# Reviewing a minibinder against a SufBD core domain protein

The surface the binder covers consists mainly of two exposed β-strand edges and their neighboring loops. It belongs to the SUF system FeS cluster assembly SufBD core domain-containing protein of a Flavobacteriales bacterium. The 64-residue binder pairs its second strand with one edge and its third with the other. All structures here are computed models, and the binding outcomes are predicted from them rather than measured.

Target sequence: MFLKGNDSIGEFYSIAVTNNFQQADTGTKMIHIGKNTKSTIISKGVSAGKSQNSYRGLVKISPMAENARNFSQCDSLLMGNECGAHTFHTLKLKINLLRLSMKLLLVKLVRSNFYCNQRGIEQRRLSL

Starting binder: MEIKVKEISPDEREVEVHTDDPNSSMQVEIGVFRDGKKRIVTIKIIVGSGDDEETQTFKFTFNN

Here is the predicted structure of the unmutated complex.
């Protein structure tokens, strides 16, 4: 979900119930672009039998997302000892895109400067 | 609860939270604030319930 407009609100609600040998994989992506954007993630899982529930959440804060807010709640209930639940939640912050672009440019320049189409010892000059 | 914090650059952070504890609850609160020329990001992570509840907080400050 992309929160592009200022004051945009995004909400994600999920319930996953698994039993026997079922496998569920739930993914949420909240990308804050506009100012004063708010996201809410509520993900609940119940696993029984030999089932597996996985949740993967991503919240990304873009450089222009001033005053952004996120709340995420991920609950797992395991009924029995042969089932599983796995939760991964990642926050990515990019505060200055210009600085990131300058890093990529420097890497390309270094590789170009060391590139050489030669054999033997000259292979040591092929960067990478 | 496993928490990994990566500083990719002075202006870029990655925080990953992983749990596979049975009957667990995870809450994450993220706030982005501006104080003058500084940008402040706060992260509060609460895992577990009742007497087994664990809380971790992070505060990142950026000068832009």
């Amino acid at each position: 979900m992309f929160l592009k407009g200022n004051d945009s609100i995004g909400e994600f609600y999920s319930i996953a119930v698994t039993n026997n040998f079922q496998q569920a994989d739930t993914g949420t992506k909240m990308i804050h672009i506009g100012k004063n954007t708010k996201s809410t993630i509520i993900s609940k899982g119940v696993s029984a039998g030999k089932s597996q529930n996985s949740y993967r959440g991503l919240v990304k804060i873009s450089p222009m997302a001033e005053n952004a807010r996120n709340f995420s709640q991920c609950d797992s209930l395991l009924m029995g000892n042969e089932c599983g639940a796995h939760t991964f939640h990642t926050l990515k912050l990019k505060i200055n895109l210009l600085r990131l672009s300058m890093k990529l440019l420097l890497v390309k320049l270094v590789r170009s400067n060391f590139y050489c189409n030669q054999r033997g010892i000259e292979q040591r000059r092929l960067s990478l | 609860m496993e928490i990994k914090v990566k500083e990719i650059s002075p202006d870029e952070r990655e925080v990953e939270v992983h749990t596979d504890d049975p009957n667990s609850s995870m809450q994450v609160e993220i706030g982005v604030f501006r104080d003058g020329k500084k940008r402040i990001v706060t992260i509060k992570i609460i895992v577990g319930s009742g007497d087994d509840e664990e809380t971790q907080t992070f505060k990142f400050t950026f000068n832009n």

Each mutant carries replacements in the binder and is compared with the baseline, the best design up to that point.

## Met26 to Ile

Met26, in strand 3, pairs its backbone with target Cys74 and rests against target Thr87. Isoleucine is predicted to impair binding. Both contacts persist, so they do not explain the result; a β-branched side chain may fit less easily than flexible methionine.

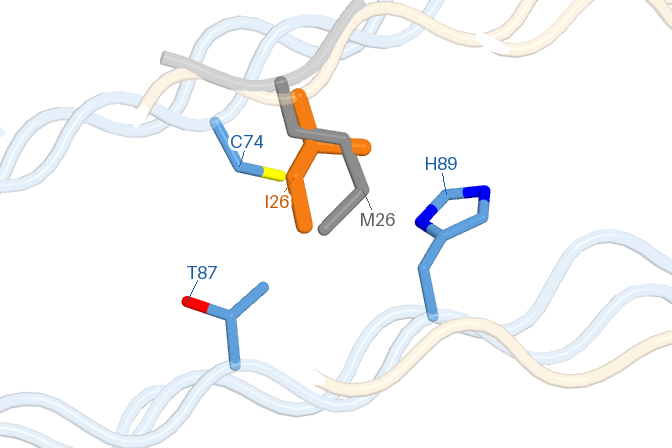
Met26 to Ile, with the old side chain gray, the new one orange, and target Cys74, Thr87 and His89 blue. These views use one predicted model apiece and draw its polar contacts as dashes; some don't hold up in repeat predictions, and the text doesn't count them.

## Val15 to Ile, His18 to Pro, Met26 to Asp

Val15 pairs with target Leu91, His18 lies against target Phe88, and Met26 meets target Cys74 and Thr87. The mutant is predicted to impair binding severely, and no reliable complex emerges. Proline could disrupt strand pairing and aspartate may be costly to bury, but neither effect is isolated.

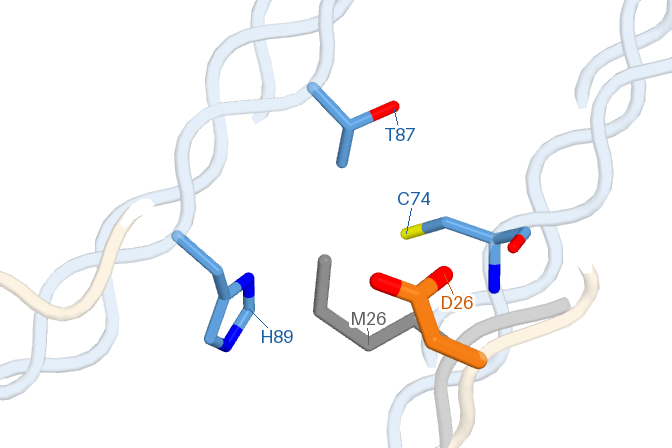
Met26 to Asp, overlaid on the baseline pose beside target Cys74, Thr87 and His89.

## Glu16 to Lys

Glu16, in strand 2, only grazes target Phe88, His89 and Thr90. Lysine leaves predicted binding essentially unchanged and is not kept. It settles against target Thr90, and the tolerated reversal suggests that charge matters little here.

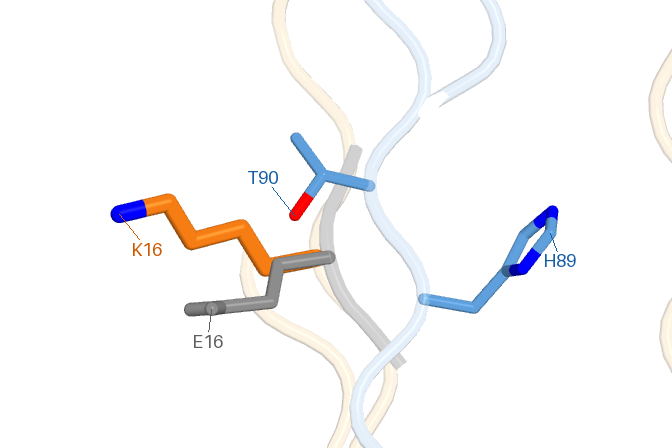
Glu16 to Lys near target His89 and Thr90.

## Ser25 to Ala, Val28 to Asn, Val32 to Ile

Along strand 3, Ser25 hydrogen-bonds to target Asp75, Val28 meets target Ser72 and His89, and Val32 contacts target Ile61 and Asn67 through Arg69. Together the replacements are predicted to impair binding greatly. The binder's placement becomes uncertain, possibly through a lost hydroxyl or a polar amide at a packing position.

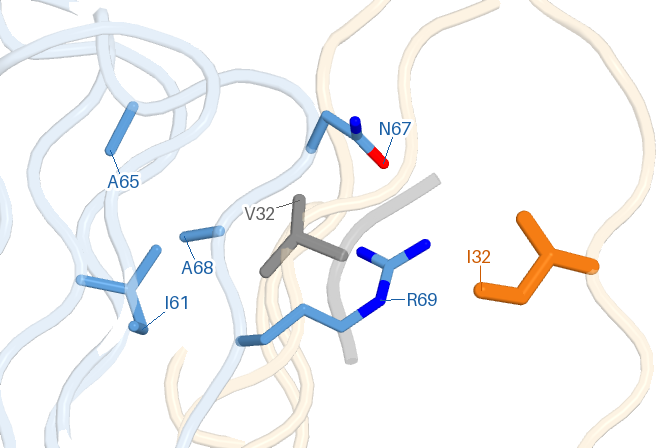
Val32 to Ile, overlaid on the baseline pose near target Ile61, Asn67, Ala68 and Arg69.

## Phe60 to Tyr

Phe60, in strand 5, brushes target Leu93. Adding a hydroxyl is predicted to impair binding. Tyr60 reaches target Ile95, but the binder shifts and its Asn23 and Ser25 lose hydrogen bonds to the target. The rearrangement may cost more than the new contacts return.

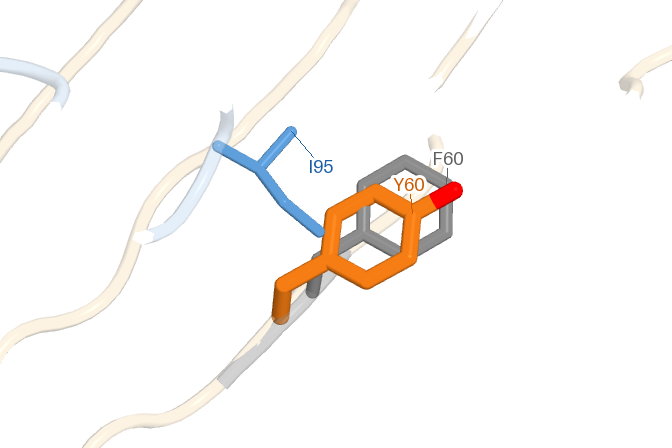
Phe60 to Tyr beside target Ile95.

## Glu12 to Ala

Glu12, in strand 2, lies against target Lys94. Trimming it to alanine is predicted to impair binding. Ala12 scarcely reaches the lysine, suggesting that a long acidic side chain suits this basic neighbor.

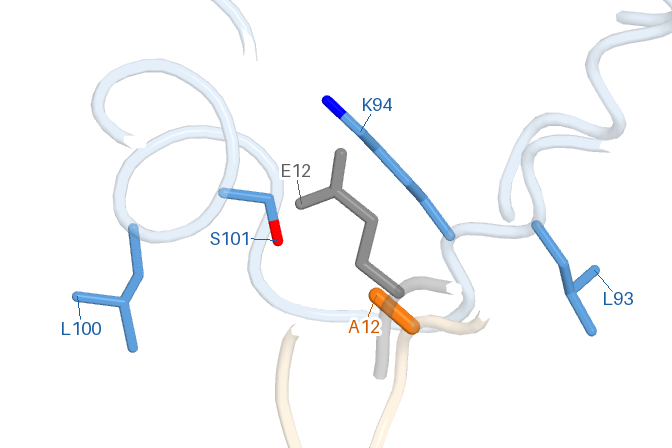
Glu12 to Ala near target Leu93 and Lys94.

## Ser9 to Gln, His18 to Arg, Arg34 to Ile

Ser9 has no consistent partner, His18 touches target Phe88, and Arg34 forms a salt bridge with target Glu66. This combination is predicted to impair binding sharply, leaving no dependable pose. Isoleucine cannot keep the salt bridge, although the other replacements may share the blame.

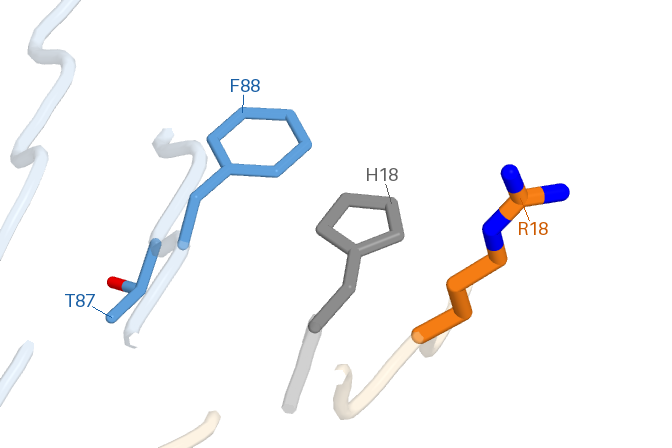
His18 to Arg, overlaid on the baseline pose beside target Thr87 and Phe88.

## Glu12 to Gln

Glu12, the neighbor of target Lys94, here keeps its size but loses its charge. The change is predicted to impair binding severely, and the model cannot place the binder reliably. Both neutral replacements point to a role for the charge, though why glutamine fares worse than alanine is unexplained.

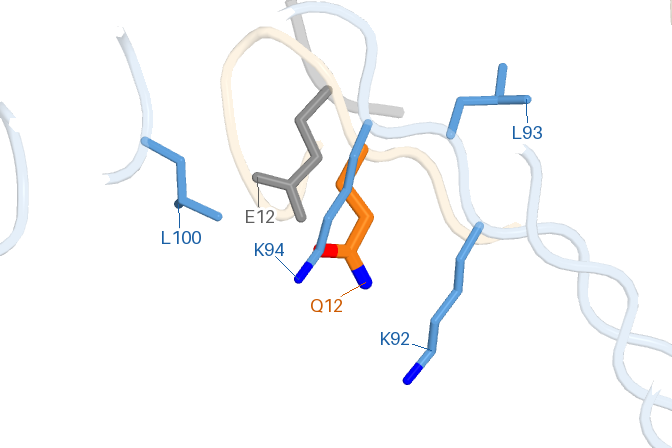
Glu12 to Gln, overlaid on the baseline pose near target Lys92, Leu93 and Lys94.

## Glu14 to Gln, Arg39 to Glu, Asn64 to Gln

Glu14 touches target Thr90 and Lys92, Arg39 contacts target Pro63, Glu66 and Ile95, and Asn64 skims target Ile95 and Asn96. The mutant is predicted to impair binding greatly, with no settled complex. One plausible contributor is that Glu39 turns a salt bridge with target Glu66 into repulsion.

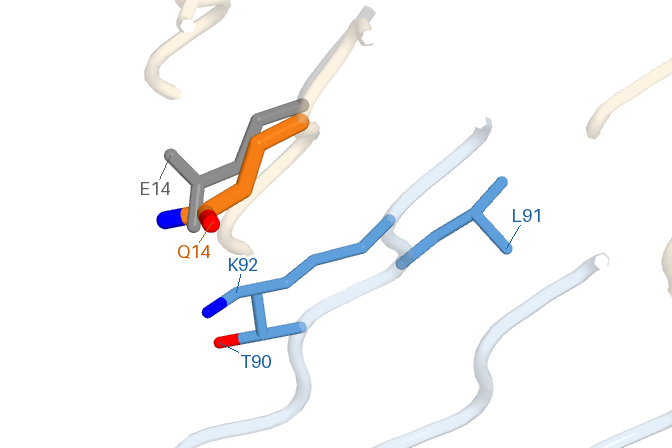
Glu14 to Gln, overlaid on the baseline pose beside target Thr90, Leu91 and Lys92.

## Arg13 to Tyr, Glu16 to Asp, Glu54 to Leu

Arg13 pairs with and leans on target Leu93, Glu16 grazes the target around Thr90, and Glu54 has no regular partner. These replacements are predicted to improve binding, and all three enter the baseline.

Tyr13 keeps the strand pairing, hydrogen-bonds to the backbone of target Arg99, and nestles against target Met102 and Leu106. Asp16 hydrogen-bonds to target Thr90, while Leu54 meets target Ser112 and Cys116. The pose shifts: binder Val5 reaches target Leu109 and Val110, and strand 3 slides two residues along its partner. Covering the target's nonpolar helical surface probably helps, but no single replacement can be credited.

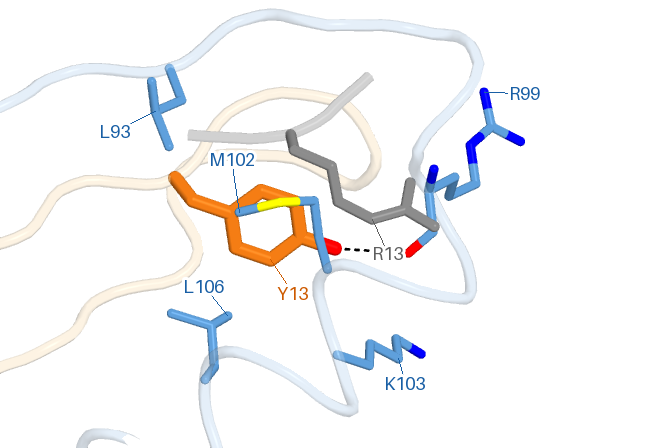
Arg13 to Tyr among target Leu93, Arg99, Met102 and Leu106.

## Val28 to Ala

Val28 now pairs with target Asn70 and presses against target Leu91. Alanine is predicted to impair binding severely. It pairs with target Ser72 as strand 3 slips back to its original register, and binder Val5 loses target Leu109. Valine's nonpolar bulk may hold the newer alignment in place.

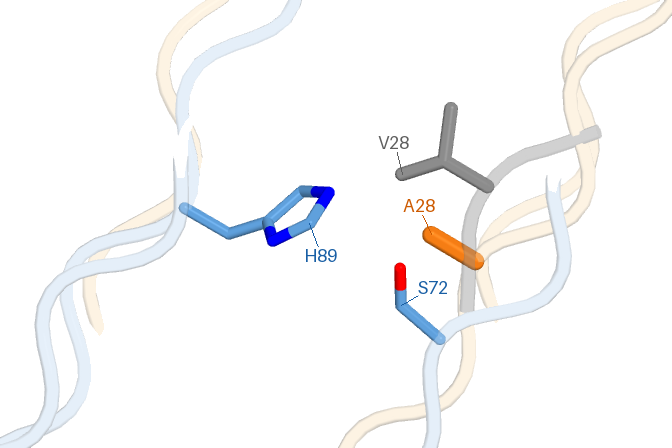
Val28 to Ala near target Ser72 and His89.

## Ile30 to Thr, Val32 to Tyr, Phe62 to Ile

Ile30 contacts target Ile61, Asn67 and Ala68, Val32 meets target Glu66 and Asn67, and Phe62 brushes target Leu97 and Leu98. Predicted binding is about the same, so the baseline stands. Thr30 adds a hydrogen bond to target Ala68, Tyr32 stays against target Glu66, and Ile62 touches target Leu97. Losses in the shifted pose, including binder Arg34's salt bridge, may offset the gains.

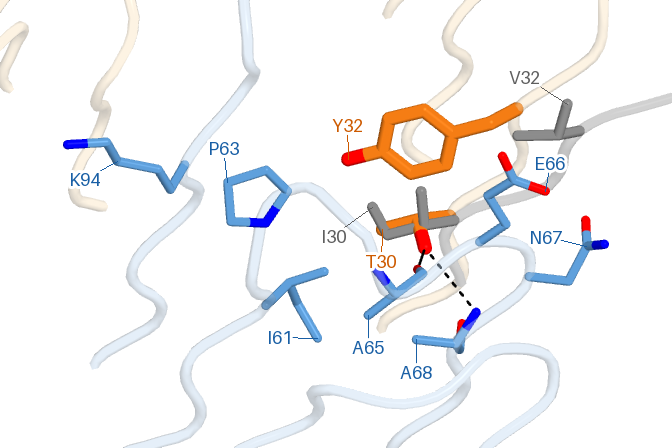
Ile30 to Thr and Val32 to Tyr near target Ile61, Glu66, Asn67 and Ala68.

## Asp11 to Ser, Tyr13 to Asn, Asp20 to Asn

Asp11 contacts target Ile95 and Asn96 and forms a salt bridge with target Arg99. Tyr13 sits against the target's helix, and Asp20 hydrogen-bonds to target His86. Replacing all three is predicted to impair binding greatly. No trustworthy pose remains, perhaps because the ring and two charges vanish together.

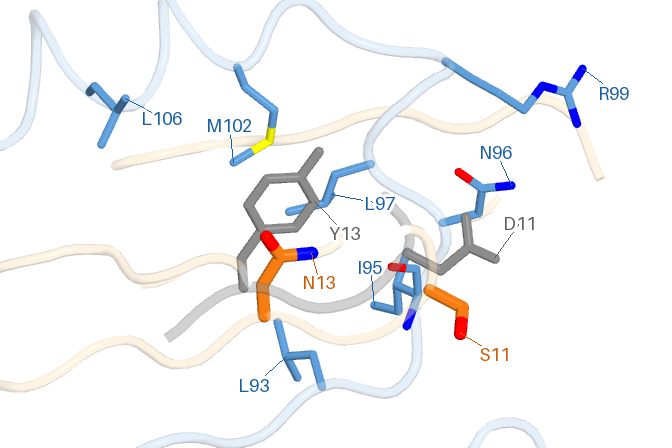
Tyr13 to Asn and Asp11 to Ser with target Ile95, Arg99, Met102 and Leu106.

## Ile3 to Leu, Asp20 to Phe, Phe60 to Ile

Ile3 touches target Asn113, Asp20 bonds to target His86, and Phe60 now rests on target Leu98 and Ser101. The mutant is predicted to impair binding sharply. In a shifted pose, Phe20 trades the hydrogen bond for packing, while Leu3 and Ile60 lack lasting contacts. Reduced coverage of the helical surface probably contributes.

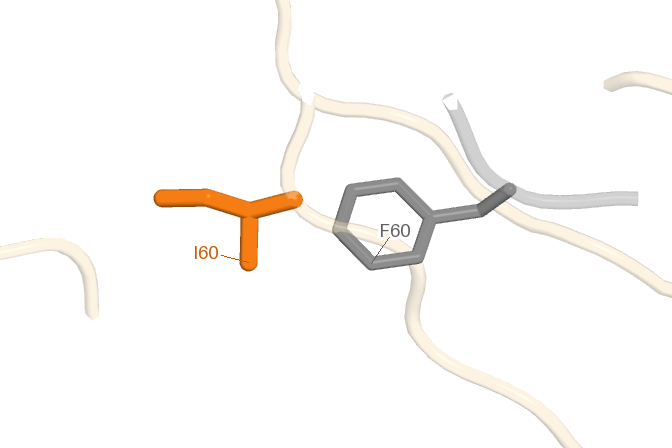
Phe60 to Ile, with no target residue near enough to draw.

## Ser24 to Thr

Ser24 pairs with target Cys74 and hydrogen-bonds to target His89. Threonine is predicted to impair binding. It pairs with target Ser76 instead and loses the histidine bond, suggesting that the extra methyl fits poorly in serine's place.

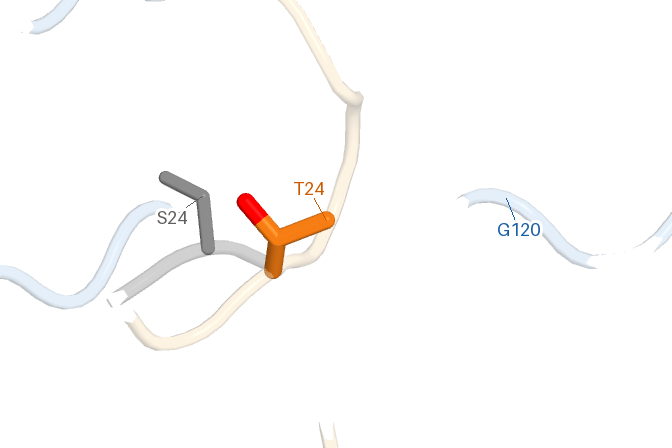
Ser24 to Thr with target Gly120.

## Ile3 to Val, Ser25 to Ala, Phe58 to Tyr

Ile3 meets target Asn113, Ser25 only skims the target's strands, and Phe58 lies on target Leu105 and Lys108. The set is predicted to impair binding. Ala25 gains target Phe71 and Gln73, but Val3 and Tyr58 disengage from the helical surface, which may outweigh that gain.

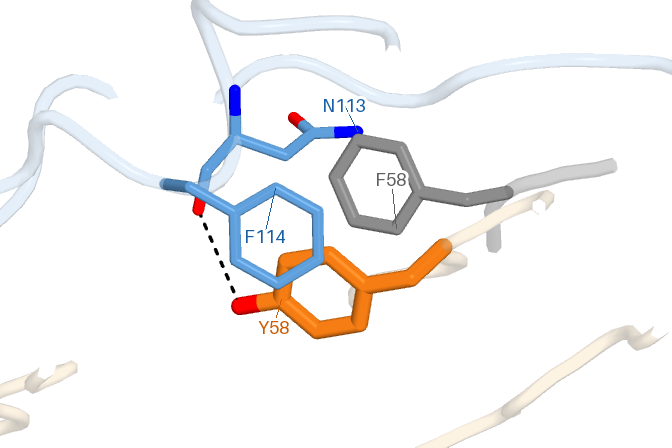
Phe58 to Tyr with target Asn113 and Phe114.

## Glu12 to Gln, Val15 to Tyr, Val32 to Ile

Glu12 touches target Lys94, Val15 pairs with and leans on target Leu91, and Val32 meets target Glu66 and Asn67. This mutant is predicted to impair binding severely, and its pose is unresolved. Gln12 alone has that effect on the starting design, so crowding by Tyr15 is possible but unproven.

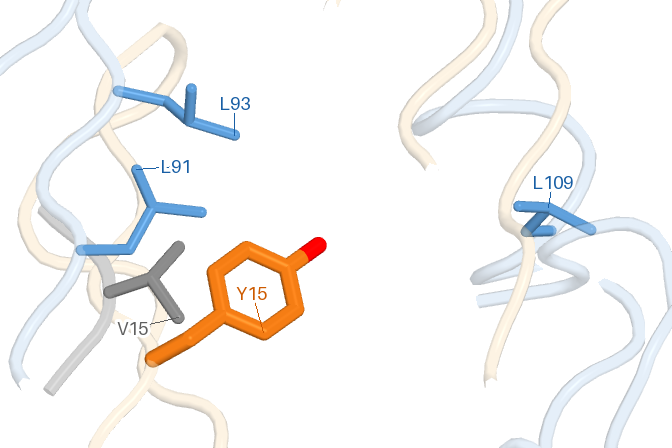
Val15 to Tyr near target Leu91, Leu93 and Leu109.

## Gly31 to His

Gly31, in strand 3, makes only glancing contact with target Asn67. Histidine is predicted to improve binding and joins the baseline. Its own contact stays marginal and does not explain the gain. Elsewhere, binder Asp11 gains a hydrogen bond to the backbone of target Leu97 and binder Ile43 reaches target Ile95, while some packing on target Ile61 and Arg69 is lost. Replacing flexible glycine may steady the strand.

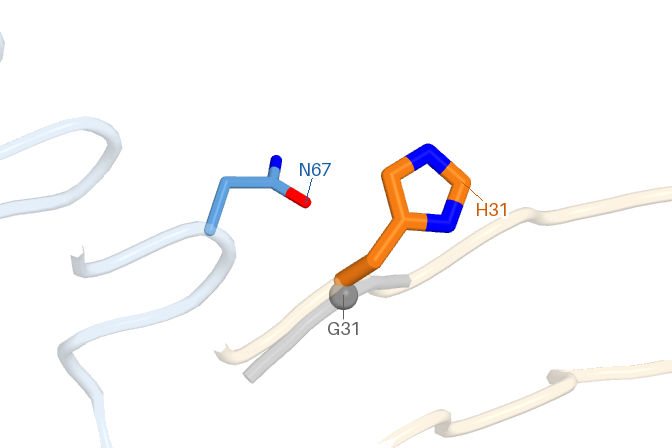
Gly31 to His beside target Asn67.

## Asp11 to Gly, Val17 to Ile, Phe62 to Leu

Asp11 engages target Ile95 through Leu98, Val17 pairs with target His89, and Phe62 covers target Leu97 and Leu98. The replacements are predicted to impair binding greatly. Gly11 keeps only its backbone bond to target Ile95, Ile17 pairs as before, and Leu62 loses steady contact. Removing both carboxylate and ring probably loosens the hold where the target's loop enters its helix.

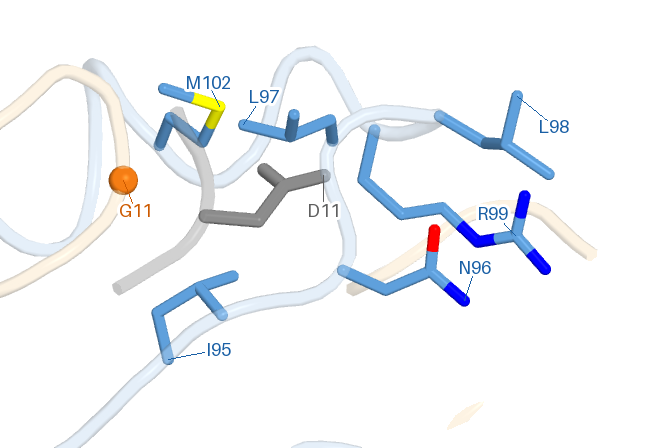
Asp11 to Gly near target Ile95, Asn96, Leu97, Leu98 and Arg99.

## The final design and the target's preferences

The best design carries Arg13 to Tyr, Glu16 to Asp, Gly31 to His and Glu54 to Leu. Together they are predicted to improve binding greatly over the start, with a confidently modeled interface.

Final binder: MEIKVKEISPDEYEVDVHTDDPNSSMQVEIHVFRDGKKRIVTIKIIVGSGDDELTQTFKFTFNN

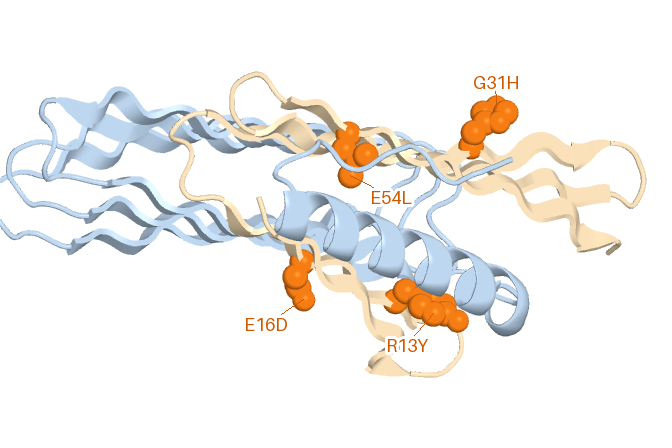
The final complex, with the target pale blue, the binder pale orange, and side chains that differ from the start as orange spheres.

The predictions favor a binder that pairs with both strand edges and also covers the target's helical surface. On the binder, that coverage comes from aromatic Tyr13, Phe58, Phe60 and Phe62, supported by aliphatic Ile3 and Val5, although most of the evidence comes from combined replacements.

Single replacements support an acid at binder position 12, a small serine at 24, flexible methionine at 26, valine's bulk at 28, and histidine over glycine at 31. Position 16 appears to tolerate either charge. The models also suggest keeping binder Asp11 at the start of the target's helix, Glu14 beside target Lys92, Asp20 beside target His86, and Arg34 beside target Glu66.

The predictions disfavor neutralizing binder Glu12, adding β-branching at 24 or 26, shrinking Val28, and adding a hydroxyl to Phe60. Less certainly, they argue against proline in a pairing strand and against giving up the rings at binder positions 13 and 60.